The target is the PTS transporter subunit EIIB from Bacillota.

Target sequence: MTNQVLASTILEKVGGKENVKSVTHCMTRLRFSLIEIEKANQDELKAMNEIMGVVYKGGQFQLIIGPQVTNLYDEVMQLLPNQDKLQEEHCKIKE

Starting minibinder: SKKFLLELLILYDDDEIYEIGMKNGYSEKDSKEYILKYAQFLSELKKKFPEDYDEEEMIKIFIKEFEKFMKKNPKFESVFYILLFQ

Co-folded model of the target and the binder:
């Protein structure tokens, strides 16, 4: 599955791009702040081979992707509407 | 259960794993390397765990993969144990 298709699939399964307040990443994890957490289909995300785990922690919906996360993040950002006001959610290590 | 065991293994995020590595005398480079190696370890567990819950089989698979990890990555033994047992 390409990162473009994977990003689009992930956005659908987290409840659509309108359900995303912000997105950031660390070295291996894609981290979503969602408007309505219950719209995310955790079971379907956990079933995807590209996702090693799903965690809700610290108000974030986190997907464990592995070393490809930066490329996936870039594709997710391309699909999100206007990002003028991304939250400052600091991950200390990104790479 | 399969879900419960995996949830314990992913309790710490990358920043927390990094801080534990740095606190325990690992270089920044090695702390980051551990994060990537741990993600690989999780991937192998996910591939090999049975579809039906079988705690005994899951523990056997975990022990086998843990031993493989330690053999390949002996320098990370301390940080791996800290993350497992908190």
């Amino acid at each position: 599955m390409t990162n473009q298709v994977l990003a689009s699939t992930i956005l659908e399964k987290v409840g659509g791009k309108e359900n995303v307040k912000s997105v950031t990443h660390c070295m291996t994890r894609l981290r979503f702040s969602l408007i309505e957490i219950e719209k995310a289909n955790q079971d379907e995300l956990k079933a995807m081979n590209e996702i090693m785990g799903v965690v809700y922690k610290g108000g974030q919906f986190q997907l464990i992707i592995g070393p490809q996360v930066t490329n996936l993040y870039d594709e997710v950002m391309q699909l999100l509407p206007n990002q003028d006001k991304l939250q400052e959610e600091h991950c200390k290590i990104k790479e | 259960s399969k879900k419960f065991l995996l949830e314990l293994l992913i309790l710490y995020d990358d920043d927390e794993i990094y801080e534990i590595g740095m606190k325990n005398g690992y270089s920044e480079k090695d702390s980051k390397e551990y994060i990537l190696k741990y993600a690989q370890f999780l991937s192998e567990l996910k591939k090999k765990f049975p579809e039906d819950y079988d705690e005994e089989e899951m523990i056997k698979i975990f022990i086998k993969e843990f031993e493989k990890f330690m053999k390949k990555n002996p320098k990370f033994e301390s940080v791996f144990y800290i993350l497992l047992f908190q």

None of these binders has been made or assayed, so every structure and binding effect is a prediction.

## Mutant 1: E7Q

The model's verdict on E7Q is sharply impaired binding relative to the starting design. Binder Glu7, in helix 1, only grazes target Lys46, yet with Gln there the binder cannot be placed reliably. Gln keeps the size but drops the charge, so attraction to that lysine may matter even without close contact.

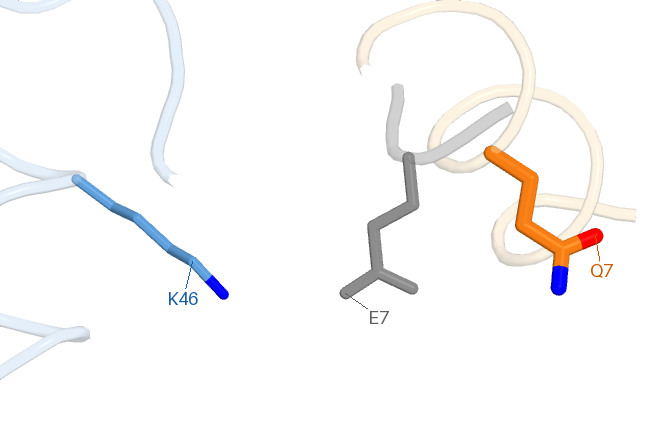
E7Q overlaid on the earlier pose near target Lys46, with the old side chain gray, the new one orange and the target blue. The close-ups each come from a single predicted structure, whose polar contacts are dashed; a bond that most other predictions lack is treated as absent in the text.

## Mutant 2: D14T+K32W

With D14T+K32W, predicted binding is greatly diminished. Binder Asp14 hydrogen-bonds to the backbone of target Met27 and Thr28 and to the Thr28 side chain, while binder Lys32 rests against target Met27 and bonds to the Glu95 backbone. The mutant gives no trustworthy complex, and losing either charged side chain could be responsible.

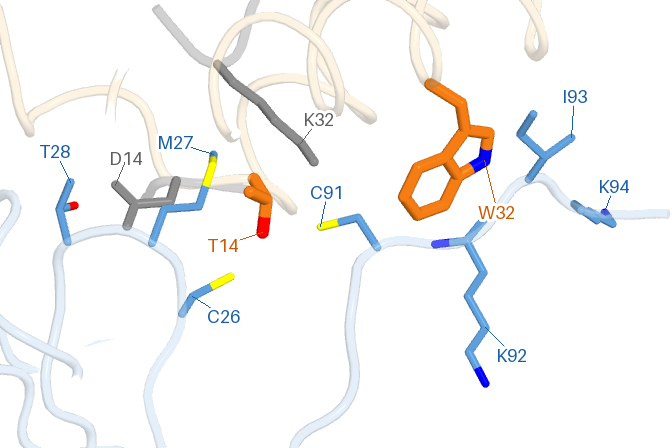
D14T+K32W with target Cys26 to Thr28 and Cys91 to Lys94.

## Mutant 3: K46L

K46L is predicted to be highly unfavorable for binding. The binder's Lys46, in helix 3, hydrogen-bonds to the backbone of the target's Lys46, Met48 and Ile51. A leucine side chain cannot donate those bonds, which probably explains why no convincing binding mode remains.

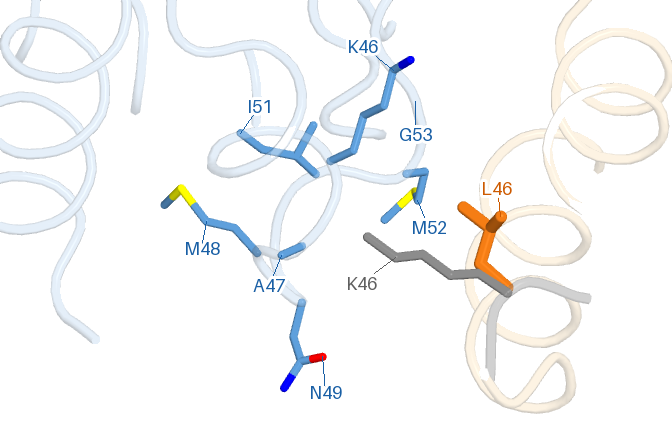
K46L overlaid on the earlier pose beside target Lys46 to Gly53.

## Mutant 4: D15Y+K46R

For D15Y+K46R, computed affinity worsens severely. Binder Asp15 forms a salt bridge with target Arg31 and bonds to the backbone of Lys92 and Ile93. Tyr removes that charge, and Arg may fit poorly among the backbone groups holding binder Lys46. The mutant's placement is uncertain, and the two effects cannot be separated.

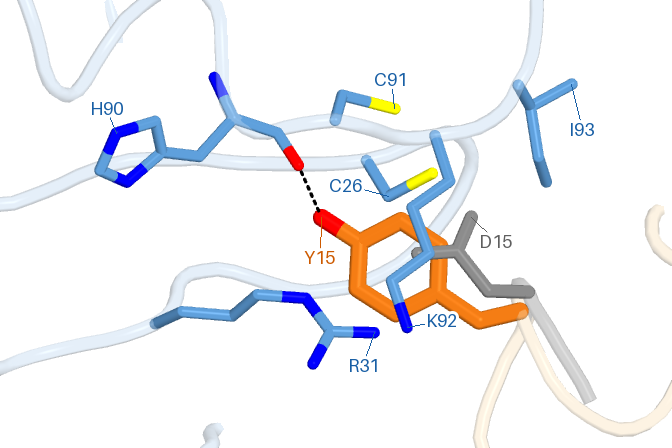
D15Y with target Cys26, Arg31 and His90 to Ile93.

## Mutant 5: D14W+E19W

Modelling D14W+E19W gives badly impaired binding and no dependable structure. The tryptophans replace binder Asp14, with its hydrogen bonds to target Met27 and Thr28, and binder Glu19, which pairs with target Lys92. Lost charge or added bulk at either site could be the cause.

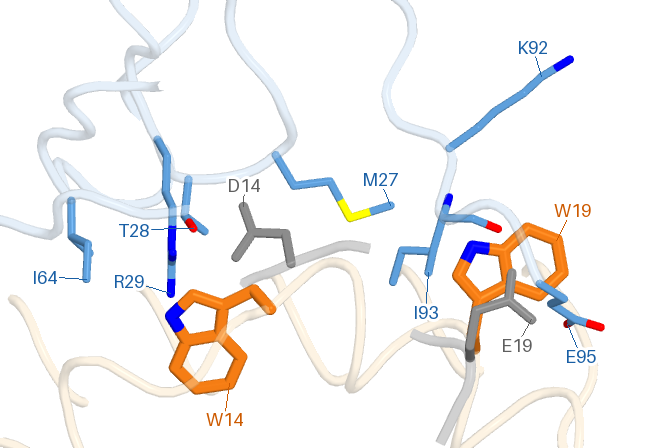
D14W+E19W with target residues including Met27, Thr28, Arg29 and Lys92.

## Mutant 6: D15A+Y18F

In the presence of D15A+Y18F, modelled binding is diminished. Ala cannot keep binder Asp15's salt bridge to target Arg31, whereas Phe retains the ring of binder Tyr18, which lies against target Ile93. That makes D15A the likelier cause, though neither is tried alone and the mutant complex is unreliable.

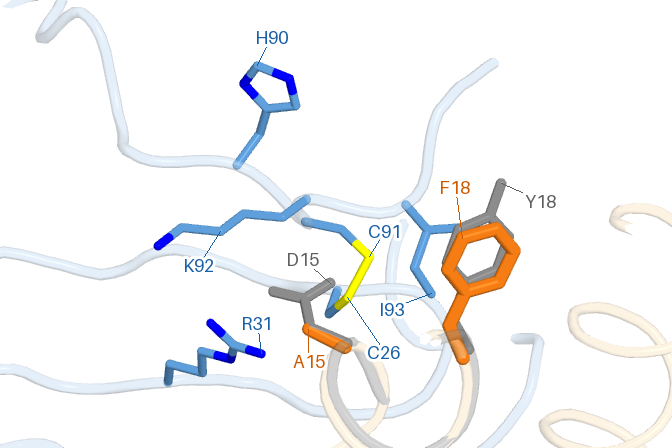
D15A+Y18F with target Cys26, Arg31 and His90 to Ile93.

## Mutant 7: L11M+E19L

L11M+E19L is expected to be unfavorable for binding. Binder Leu11 bonds to target Lys57 through its backbone, which Met could also do, but Leu cannot replace binder Glu19 in the salt bridge to target Lys92. With no clear binding mode to inspect, the lost charge is only a suspect.

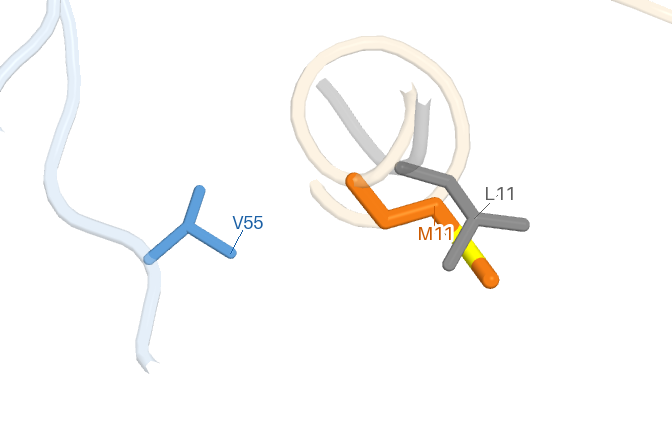
L11M beside target Val55.

## Mutant 8: L6M+I35V

With L6M+I35V, predicted affinity is roughly maintained. Binder residue 6 still just brushes target Met52, and Val35 touches target Met27 as Ile35 does, so both sites seem to accept a similar hydrophobic side chain. Binder Asp14 gains a salt bridge to target Arg29 and binder Lys46 a contact with target Met52, but without net benefit, so the starting design stays.

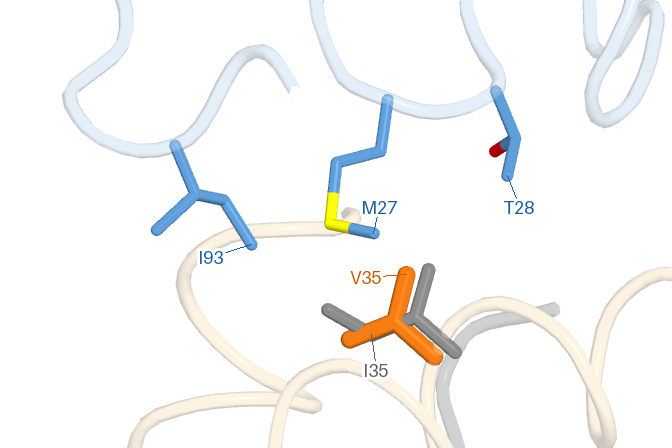
I35V with target Met27, Thr28 and Ile93.

## Mutant 9: L6H+L36I

The model reports impaired binding for L6H+L36I and cannot settle on a complex. Binder Leu6 lies at the edge of target Met52, and binder Leu36 sits against target Met27 and Pro67. The more polar His or the β-branched Ile could suit these nonpolar neighbors less well.

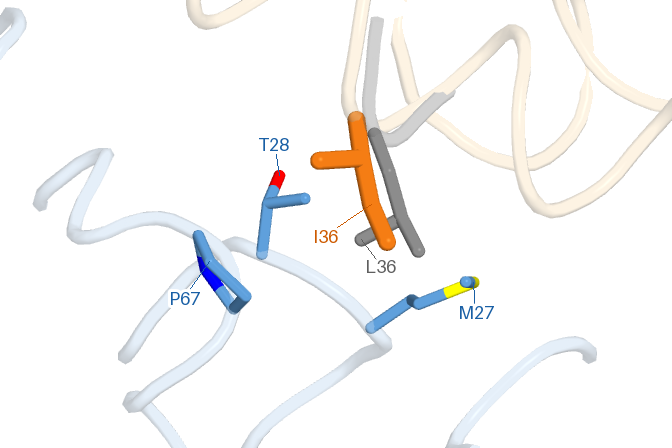
L36I with target Met27, Thr28 and Pro67.

## Mutant 10: L6S+D15Y

Given L6S+D15Y, computed binding is much diminished, and the binder's position becomes uncertain. Binder Leu6 has little contact with target Met52 to lose, while Tyr again removes the charge facing target Arg31. This fits a need for an acid at binder position 15, although Ser6 may contribute.

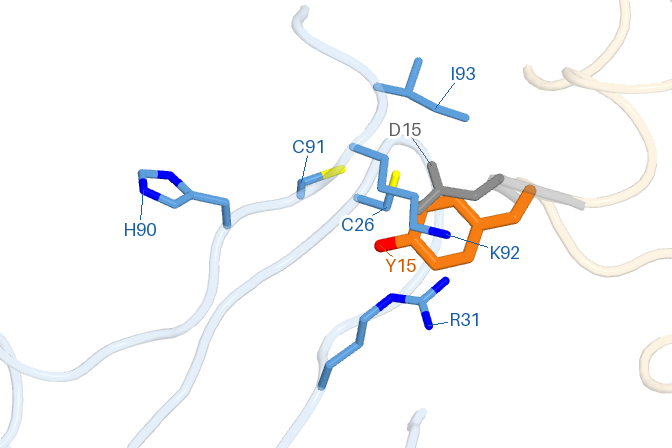
D15Y among target Cys26, Arg31 and His90 to Ile93.

## Mutant 11: K32R

K32R is predicted to be unfavorable for binding and yields no reliable arrangement. The charge is conserved, so shape may be the issue: the broad guanidinium group might not fit where binder Lys32 runs along target Met27 to the Glu95 backbone.

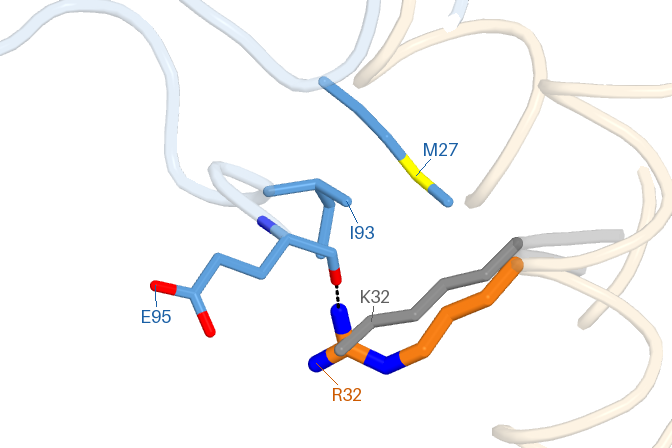
K32R with target Met27, Ile93 and Glu95.

## Mutant 12: D13V+E19Y

For D13V+E19Y, expected affinity worsens greatly. Binder Asp13 leans on target Arg29 and pairs with Arg31, while binder Glu19 pairs with target Lys92. Neither replacement can form a salt bridge, a plausible reason why no credible complex emerges.

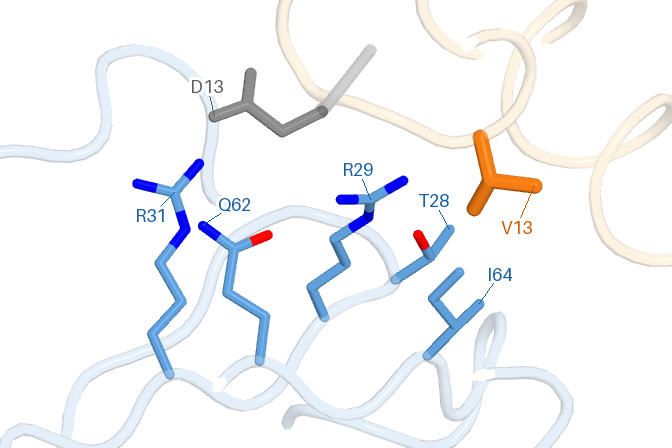
D13V overlaid on the earlier pose with target Thr28, Arg29, Arg31, Gln62 and Ile64.

## Mutant 13: D15E

Modelling D15E gives greatly improved binding, making this the best design so far. Like Asp, binder Glu15 holds the salt bridge to target Arg31 and the bond to the Lys92 backbone. It trades the target's Cys91 contact and Ile93 backbone bond for packing against Cys26 and Ile93, and binder Lys32 gains a bond to the backbone of target Lys94. The extra methylene probably lets the same charge reach its partners more comfortably.

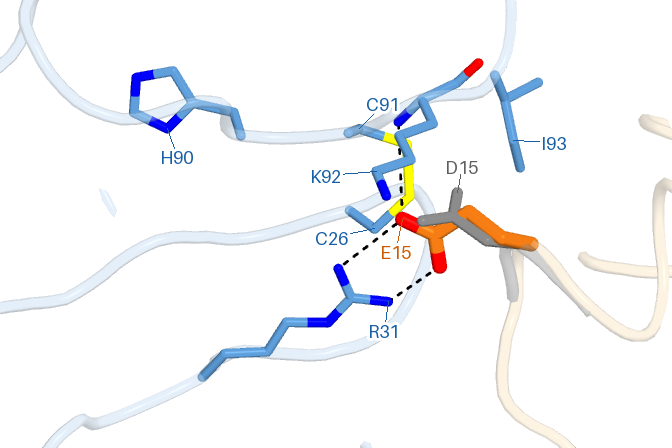
D15E with target Cys26, Arg31 and His90 to Ile93.

## Mutant 14: S43P

With S43P added to the D15E design, predicted binding is strongly diminished. Pro touches target Met52 just as Ser does, but binder Lys46 and Lys32 lose their bonds to the backbone of target Met48 and Lys94, respectively, and binder Glu15 shifts its packing from target Lys92 to Cys91. Proline likely distorts helix 3, which carries both binder lysines.

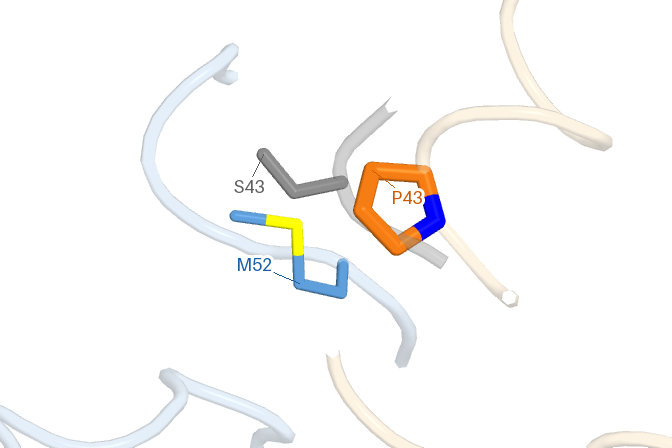
S43P beside target Met52.

## Mutant 15: L11Q+Y12K

L11Q+Y12K is computed to be favorable for binding, and both substitutions join D15E. Before and after, binder loop residues 11 and 12 use their backbones to bond to target Lys57 and Arg29, respectively. That may be why the side chains are free to change, but the contacts do not explain the gain.

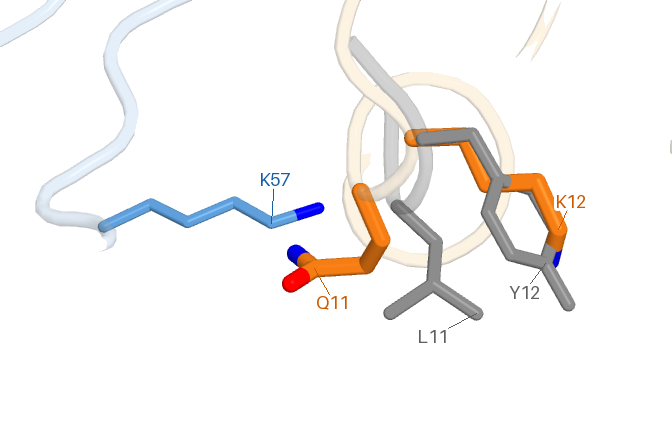
L11Q+Y12K with target Lys57.

## Mutant 16: L36Y+A39V

On adding L36Y+A39V, predicted affinity improves over the best design so far, and the pair is kept. Binder Tyr36 retains leucine's contacts with target Met27 and Pro67 and adds Thr28. Binder Val39 keeps alanine's contact with target Thr28 and also reaches Ile64. The larger side chains seem to fill the space beside helix 3 better, though neither can be credited alone.

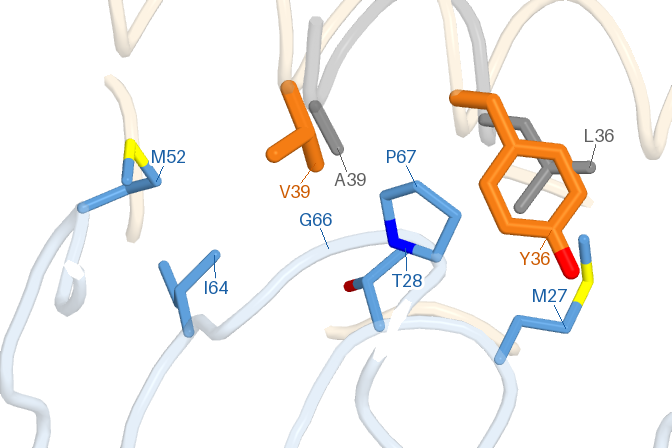
L36Y+A39V with target residues including Met27, Thr28, Ile64 and Pro67.

## Mutant 17: D14S

The model returns severely impaired binding for D14S. In the best design so far, binder Asp14 nestles against target Cys26 and Thr28 and bonds to the backbone of Met27, Thr28 and Arg29. Ser keeps only the bond to the Thr28 side chain. A short, neutral hydroxyl apparently cannot stand in for a carboxylate facing this loop's backbone amides.

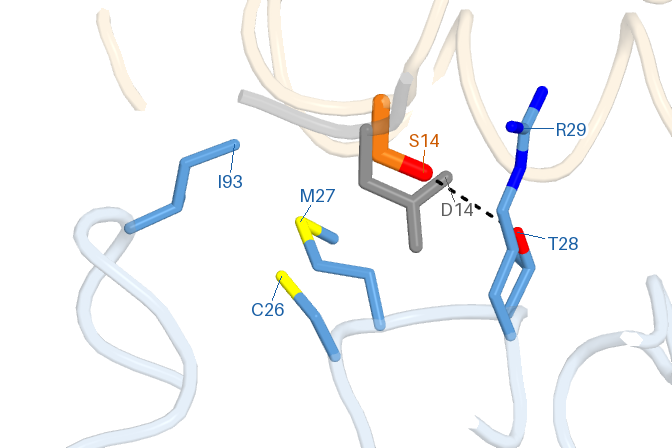
D14S with target Cys26 to Arg29 and Ile93.

## Mutant 18: E7D+I10S

In the presence of E7D+I10S, modelled binding is diminished. Binder Glu7 by now forms a salt bridge with target Lys46, which the shorter Asp loses. Binder Ile10 covers target Gly53, Val55 and Ile64 and bonds through its backbone to Arg29, whereas Ser touches only Val55.

The neighboring contacts also shift. Binder Leu9 picks up a backbone bond to target Arg29, binder Gln11 loses its bond to target Lys57, and binder Asp13 swaps its bonds to target Arg29 and Gln62 for a salt bridge to Lys57. Ile10 may hold this segment in place, but either substitution could account for the loss.

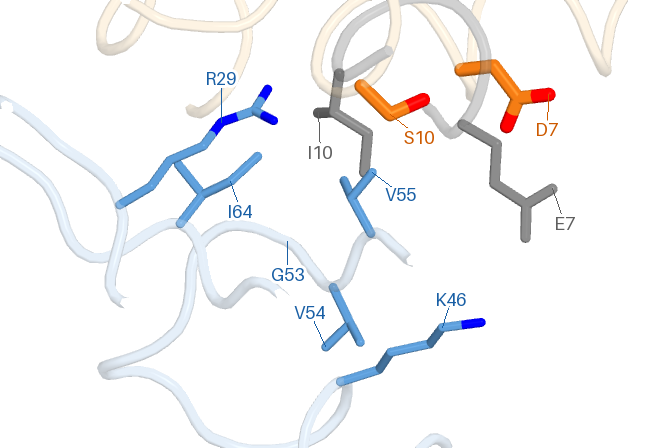
E7D+I10S with target Arg29, Lys46, Gly53 to Val55 and Ile64.

## The resulting design

The overall best is mutant 16, carrying L11Q+Y12K+D15E+L36Y+A39V, and it is predicted to bind far better than the start.

Final sequence: SKKFLLELLIQKDDEEIYEIGMKNGYSEKDSKEYIYKYVQFLSELKKKFPEDYDEEEMIKIFIKEFEKFMKKNPKFESVFYILLFQ

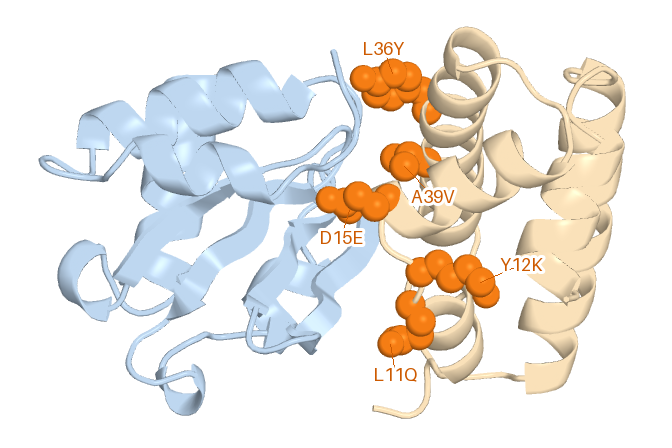
The final complex, with the target pale blue, the binder pale orange and the side chains that differ from the start as orange spheres.

The predictions favor an acidic stretch at binder positions 13 to 16, facing target Arg29, Arg31 and Lys57. The clearest evidence is for Asp14, against the target's Met27 to Arg29 backbone, and for Glu rather than Asp at 15. They also favor binder Glu7 near target Lys46, and lysines at binder positions 32 and 46 to bond with the target's backbone.

Nonpolar contact comes from binder Ile10 on target Gly53, Val55 and Ile64, and from binder Tyr36 and Val39 across target Met27, Thr28, Ile64 and Pro67, although those preferences rest on paired substitutions. Binder positions 11 and 12 work through their backbones and accept polar side chains.

By these predictions, avoid neutralizing the interface acids, shrinking Asp14 or Ile10, or putting proline in helix 3, and do not assume Arg can replace Lys.